Mutating a minibinder against a cyanobacterial AIG2-like protein

The target is a gamma-glutamylcyclotransferase AIG2-like domain-containing protein from Cyanophyceae, possibly just one domain of it. The site spans strands, a stretch of helix and several loops, and the binder is a helical protein of 75 residues.

Target sequence: MADSRQHFFVYGTLKPGYRGFHQFCQAHNPHIQPAQTSGRIYHLPQAGYPAMTKESGRVRGILLIFENVPGLMATLDDYEGYNPQAAPDQNHYQRIWQRVWSLSGADLGGAWVYVMGLERVKREHGQWLPNGEWPKI

Starting binder: MEERRRRILEIYEKGVIEIAEIARKNPAYRKDAEYYRRFAKILFSFMEKMDYILEHGEGDPEEVAREHIAKVRAL

Predicted structure:
Amino acid sequence: MADSRQHFFVYGTLKPGYRGFHQFCQAHNPHIQPAQTSGRIYHLPQAGYPAMTKESGRVRGILLIFENVPGLMATLDDYEGYNPQAAPDQNHYQRIWQRVWSLSGADLGGAWVYVMGLERVKREHGQWLPNGEWPKI
Amino acid sequence: MEERRRRILEIYEKGVIEIAEIARKNPAYRKDAEYYRRFAKILFSFMEKMDYILEHGEGDPEEVAREHIAKVRAL
Repeated sequence: MADSRQHFFVYGTLKPGYRGFHQFCQAHNPHIQPAQTSGRIYHLPQAGYPAMTKESGRVRGILLIFENVPGLMATLDDYEGYNPQAAPDQNHYQRIWQRVWSLSGADLGGAWVYVMGLERVKREHGQWLPNGEWPKI
Repeated sequence: MEERRRRILEIYEKGVIEIAEIARKNPAYRKDAEYYRRFAKILFSFMEKMDYILEHGEGDPEEVAREHIAKVRAL
């Protein structure tokens, strides 16, 4: 197993300083660095948290790298409402693997990202964040 | 213009990494919720000030980084 570390690109409540990081990530002491990836980010006003779509654009967030934490994937999938055995329309977010970069443009390889389908973002009245970062100032 | 922006981004990313590394190495990081809360405030302040510099082209990114690194070291 050449690299058993788990790489997550996070852009919402799993970012350091937010509730999801505190609850699910902080105890595992992951590496933290700023990053960016392809996509578009919206604020969901009723839900009070963001959603990233696979639309063209750039999203800023944080790359978290965990040192082979048992059960991490299942824990974060449960938090994000992703069941790999369920149909896509039954999931709140989907977990995908995609490339991420540093803020200065260096290739950081791949990371897991939780994305939402555009149709659900529209049903949730998503508000586009043109600066690519949540929360909006 | 491009070179200055690239330099600001390098200071930003190195600063986040260093602030987080200093905090993560402190035994209080995992044991003391107040320590973690203070770390998080320092990190947010750093990122907010660096975002301002990027957006407006105003300010001293090296001084902002030095100030916030000193703050996390002092926790």

At the start, the binder's first helix lies along target strand residues I32 to P34 and the target loop S102 to S104. Its second helix meets target Q26 and A27, and its third reaches target G17, H22 and R60.

Every structure here is computed, and every outcome comes from comparing predicted interface scores, with nothing measured. Each mutant is made from the best design so far and judged against it. A "position" always belongs to the binder.

1. What comes of E to D at position 10 and E to R at position 55? Binder E10 only grazes target S104, and E55 has no steady partner. The mutant is inferior by the score. Neither new residue holds a contact, and binder E13 loses its packing on target P34 and its hydrogen bond to the target L103 backbone, so the cost may be indirect.

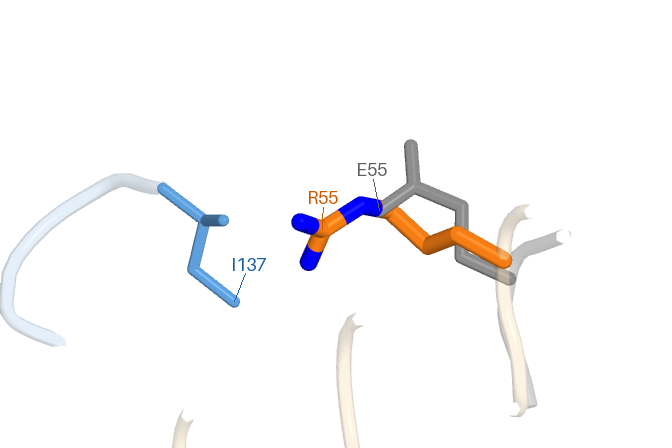
E to R at position 55 with target I137, showing the old side chain in gray, the new one in orange and the target in blue. The close-ups each come from a single predicted structure, whose polar contacts are dashed; the text counts only contacts that most of the models share.

2. How does A to K at position 40 fare, where the third-helix alanine lightly brushes target G17? By the score it is far inferior, and the binder cannot be placed with confidence. A long, positively charged side chain is probably unwelcome beside this target loop.

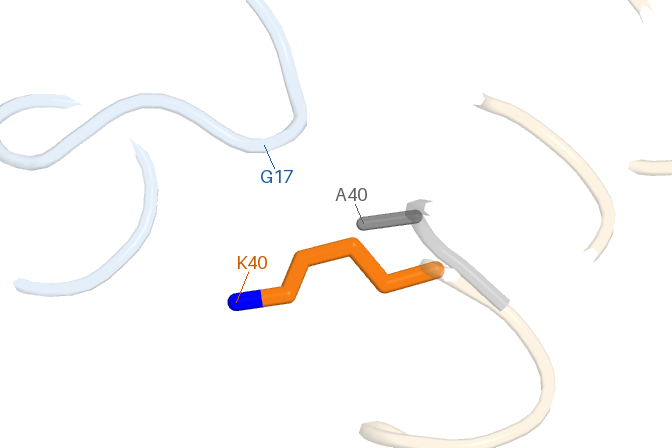
A to K at position 40, beside target G17.

3. What about L to S at position 9 with M to N at position 47? Binder L9 rests on target L103 and S104, while M47 skims target I62 and E133. The pair is far inferior by the score and yields no reliable pose. Trading two hydrophobic side chains for polar ones may cost packing at the interface or within the binder.

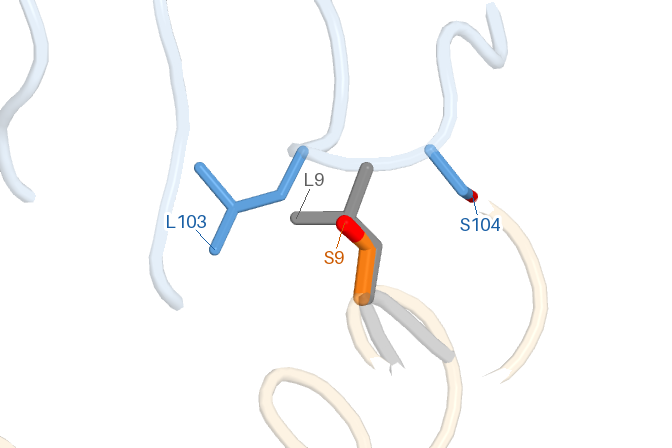
L to S at position 9, laid onto the earlier pose, with target L103 and S104.

4. What follows from E to Y at position 10 and E to A at position 13? Binder E10 grazes target S104, whereas E13 lies against target P34 and hydrogen bonds to target S102, S104 and the backbone of L103 and S104. The result is far inferior by the score, with the binder's placement uncertain. Alanine's side chain cannot make those bonds, a plausible cause, though the tyrosine may contribute.

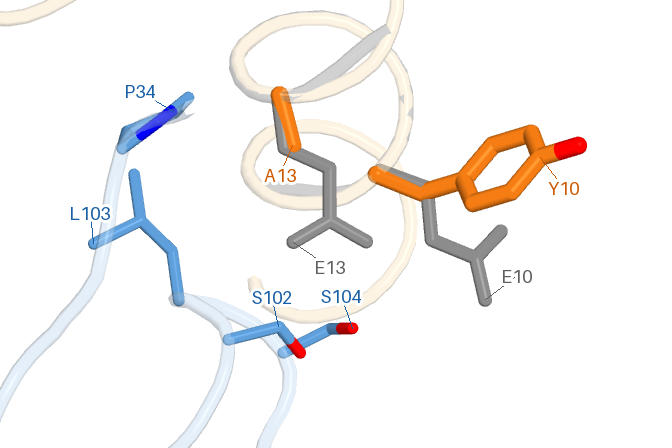
E to A at position 13 and E to Y at position 10, with target P34 and S102 to S104.

5. What do A to L at position 20 and L to I at position 43 do? Binder A20 sits against target I32, and L43 just reaches target P16. This mutant is far inferior by the score. The pose shifts, putting L20 on target H31 and I43 on target I32, while binder E13, I17 and R24 each lose a contact. The larger leucine may push the first helix out of place.

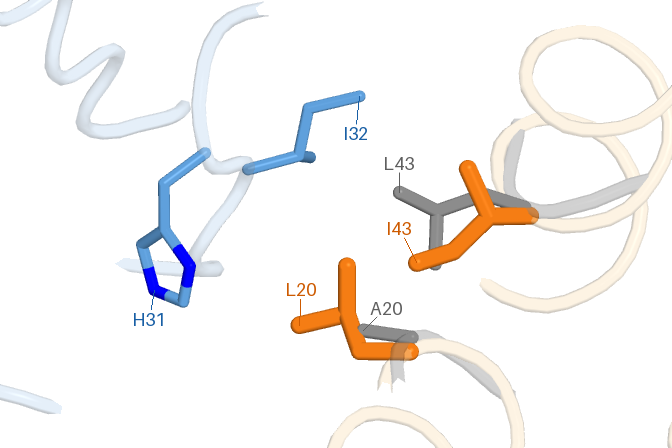
A to L at position 20 and L to I at position 43, with target H31 and I32 and the old binder laid onto the new pose.

6. How does F to L at position 44 compare, given that the phenylalanine lies against target G17 and Y18? It is superior by the score and is carried forward. Leucine keeps both contacts, and binder R30 gains packing on target N29. A smaller, nonaromatic hydrophobic side chain may settle more easily against this loop.

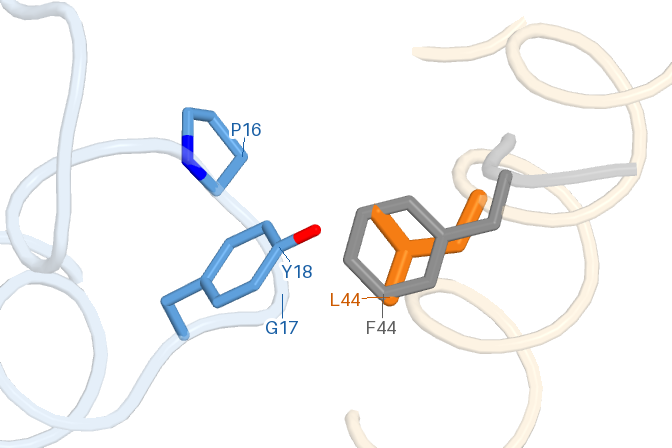
F to L at position 44, with target P16, G17 and Y18.

7. What happens with A to M at position 20 and L to I at position 54? The alanine rests on target I32, and the leucine grazes target R60. By the score, the mutant is far inferior. Both new residues keep those partners, but despite gains elsewhere, binder I17 leaves target Q33 and binder R24 loses contacts with target N29. Extra bulk at position 20 could again be displacing the helix.

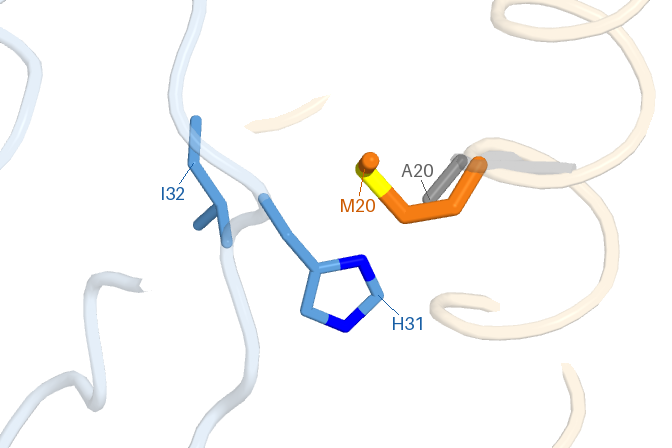
A to M at position 20, with target H31 and I32 and the old binder laid onto the new pose.

8. What if R to F at position 24 accompanies Y to H at position 29? Binder R24 packs against target N29 and P30 and hydrogen bonds to both, while binder Y29 contacts target Q26 and N29. The combination proves far inferior by the score. F24 lies against target F21, N29, P30 and I32, and binder H29 hydrogen bonds to target Q26 and N29. Broader packing may not repay the loss of arginine's hydrogen bonds, although the two mutations are not separated.

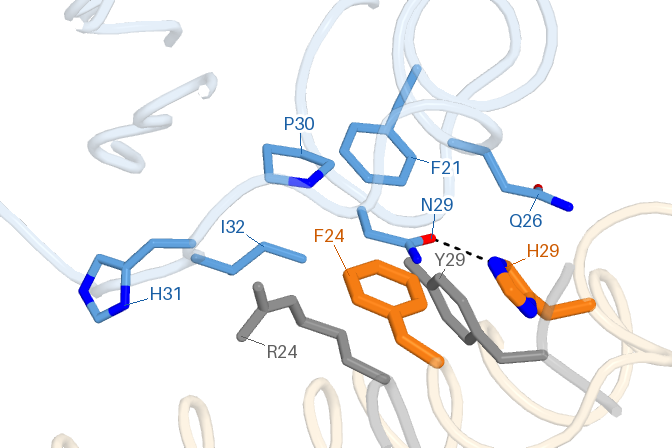
R to F at position 24 and Y to H at position 29, with target F21, Q26 and N29 to I32.

9. Where do E to N at position 21 and A to D at position 40 lead? The old residues only brush target H31 and G17, respectively. The mutant is inferior by the score. N21 still brushes target H31, and D40 packs against target G17 and hydrogen bonds to its backbone, but binder E13 comes off target P34. The short aspartate may make its bond at some cost to the overall fit, or the asparagine may be responsible.

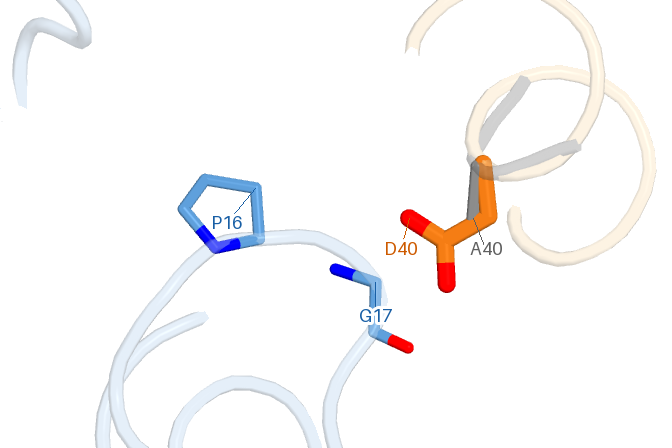
A to D at position 40, with target P16 and G17.

10. How do R to L at position 24 and L to I at position 54 turn out? The arginine hydrogen bonds to target N29 and P30, and L54 skims target R60. They are far inferior by the score. L24 retains only packing on target N29, while I54 still skims target R60. Lost hydrogen bonds are again a likely reason, though I54 is not cleared.

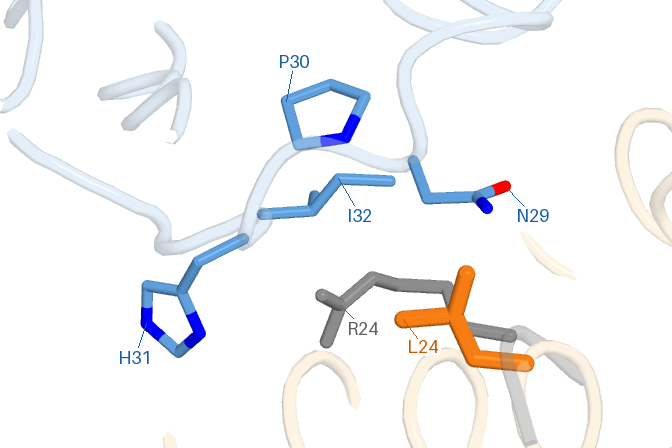
R to L at position 24, with target N29 to I32.

11. What results from L to F at position 44 plus H to N at position 56? Binder L44 lies against target G17 and Y18, and H56 has no lasting target contact. The score rates this mutant far inferior. F44 touches the same residues, and N56 has no steady partner. The direction agrees with the earlier preference for leucine, but the contacts do not explain the size of the drop.

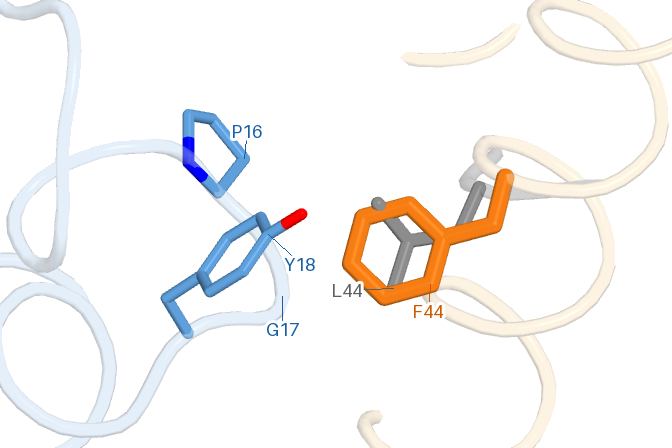
L to F at position 44, with target P16, G17 and Y18.

12. What of V to G at position 16 and E to Y at position 21? The valine rests on target P34, and the glutamate grazes target H31. This pair is far inferior by the score, and no dependable pose emerges. Glycine removes a hydrophobic side chain and tends to loosen helices, which may matter alongside the tyrosine's bulk.

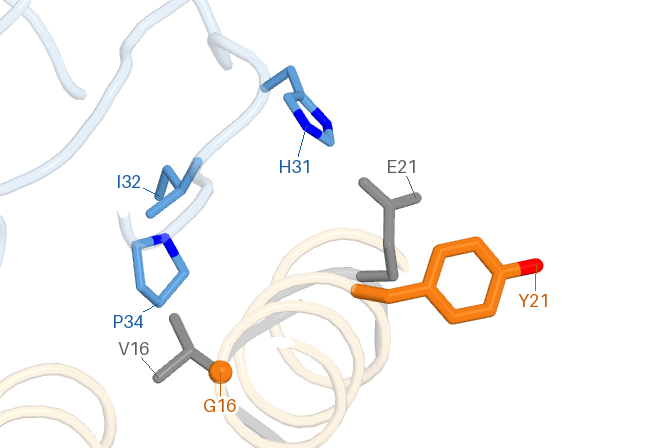
V to G at position 16 and E to Y at position 21, with target H31, I32 and P34.

13. How does the design respond to M to D at position 1 and I to V at position 17? Binder M1 has no steady partner, while I17 leans on target Q33. By the score it becomes far inferior. V17 still meets target Q33, D1 stays free, and binder D51 gains a salt bridge to target K136. However, binder E13 and R30 lose packing on target P34 and N29, respectively, so the shorter valine may alter how the helix sits.

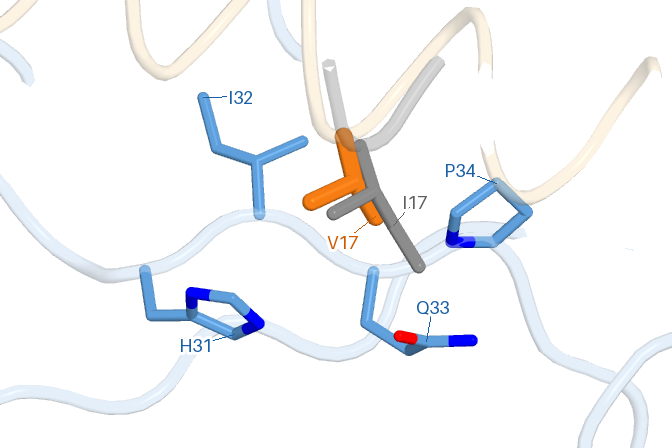
I to V at position 17, with target H31 to P34.

14. What is the effect of E to Y at position 13 and V to R at position 16? Both old residues touch target P34, and the glutamate also hydrogen bonds to target L103 and S104. The mutant is far inferior by the score. It adopts a different pose, with R16 on target H31 and Y13 lacking a steady contact. These larger side chains probably do not fit the original arrangement.

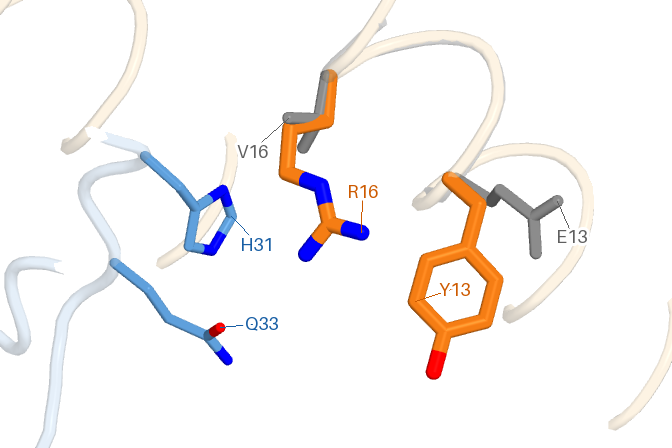
E to Y at position 13 and V to R at position 16, with target H31 and Q33 and the old binder laid onto the new pose.

15. What does M to D at position 1 bring together with E to D at position 13? Binder M1 holds no contact, while E13 touches target P34 and hydrogen bonds to target L103 and S104. The mutant is superior by the score, so both mutations stay. D1 remains free, while D13 packs against target S102 and L103 and hydrogen bonds to target S102, S104 and the backbone of L103 and S104. Binder E21 and R24 also gain hydrogen bonds to target H31. A shorter acid may fit the loop's hydroxyl and amide groups more snugly, though neither mutation is tested alone.

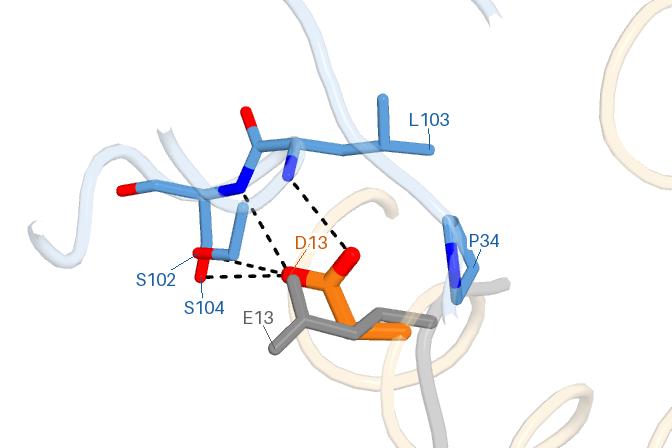
E to D at position 13, with target P34 and S102 to S104.

16. How about D to T at position 13 and I to L at position 17? The aspartate bonds to the target's S102 to S104 loop, and the isoleucine rests on target Q33. The outcome is far inferior by the score, with no trustworthy placement. Threonine lacks the carboxylate that probably anchors the binder here, and leucine's different branching may add to the loss.

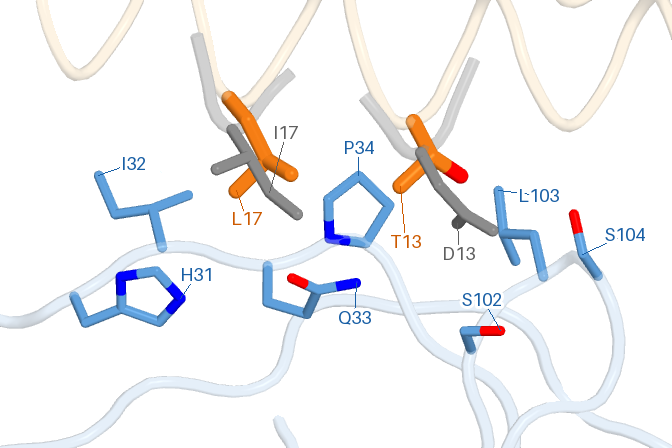
D to T at position 13 and I to L at position 17, with target H31 to P34 and S102 to S104.

17. What happens when I to Y at position 17 joins L to E at position 44? The old residues lie against target Q33 and G17, respectively. By the score, this is inferior. Binder Y17 only grazes target H31 and I32, and E44 keeps no steady contact. Reduced packing at either place could account for it.

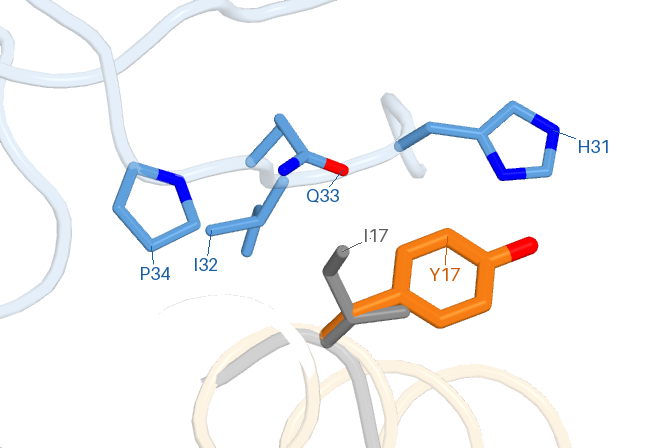
I to Y at position 17, with target H31 to P34.

18. How do D to L at position 13 and I to V at position 17 fare? Binder D13 hydrogen bonds to target S102 through S104, and I17 meets target Q33. The mutant is far inferior by the score, and its pose is unresolved. Leucine's side chain cannot accept the loop's hydrogen bonds, but V17 also appears in mutant 13, so both may contribute.

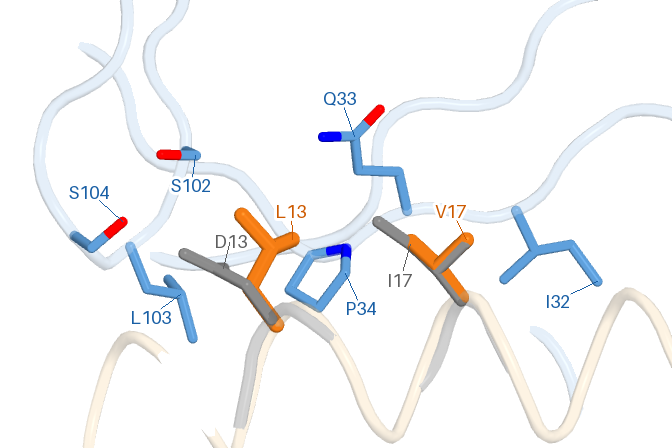
D to L at position 13 and I to V at position 17, laid onto the earlier pose, with target I32 to P34 and S102 to S104.

19. What comes of R to H at position 30 and A to E at position 40? The arginine hydrogen bonds to the target A27 backbone and leans on target N29, while the alanine brushes target G17. This mutant is superior by the score, and both mutations are kept. Binder H30 still meets target N29, and E40 packs against target G17 and H22, hydrogen bonding to the G17 backbone and to H22. Binder R24 loses a bond to target N29, and binder Y29 loses contacts with target Q26. Glutamate may help by reaching a histidine that aspartate does not, though H30 could share the credit.

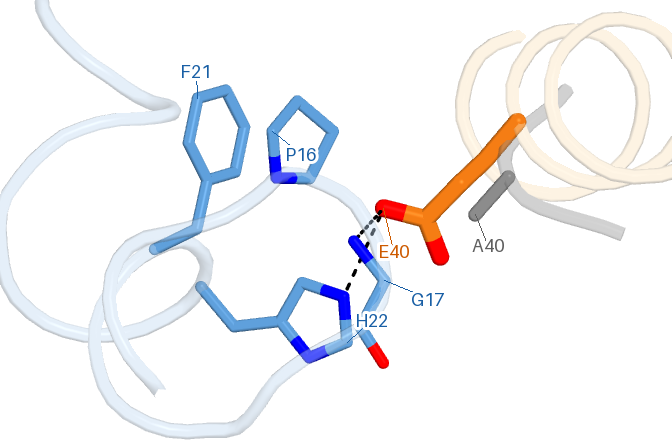
A to E at position 40, with target P16, G17, F21 and H22.

Mutant 19 is the best design overall, far superior to the start by the score and with a confidently predicted interface. It carries M to D at position 1, E to D at position 13, R to H at position 30, A to E at position 40 and F to L at position 44.

Final binder: DEERRRRILEIYDKGVIEIAEIARKNPAYHKDAEYYRRFEKILLSFMEKMDYILEHGEGDPEEVAREHIAKVRAL

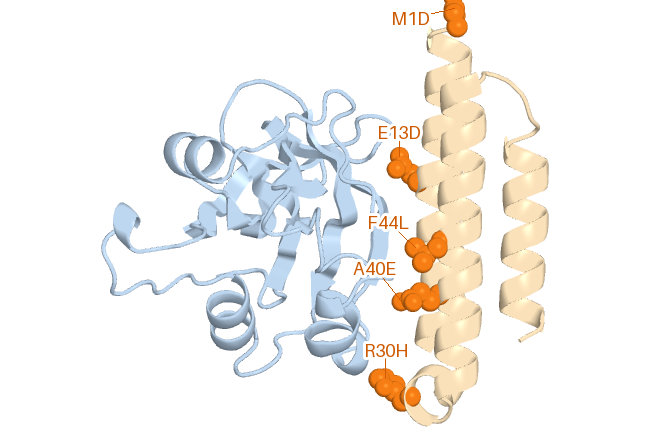
The whole final complex, with the target pale blue, the binder pale orange and side chains that differ from the start as orange spheres.

What does this target want from a binder? The predictions favor a closely fitted first helix with a polar anchor toward each end. Position 13 suits an acid, with aspartate in the best design, facing the target's S102 to S104 loop. Position 24 suits arginine, which hydrogen bonds to target N29 and H31. Along that helix, binder L9, Y12, V16, I17 and a small A20 cover target L103 and I32 to P34.

Elsewhere, the predictions favor leucine over phenylalanine at position 44, and glutamate at position 40 beside target G17 and H22, tested together with histidine at position 30. Binder Y36 on target Q26 and the salt bridge from binder D51 to target R60 appear in both the starting and final models, but neither is mutated.

The predictions disfavor lysine at position 40, along with mutants that remove the acid at 13 or the arginine at 24, enlarge position 20, or replace the hydrophobic residues at 9, 16 and 17. Most of these lessons come from paired mutations, so the part played by each position remains an inference.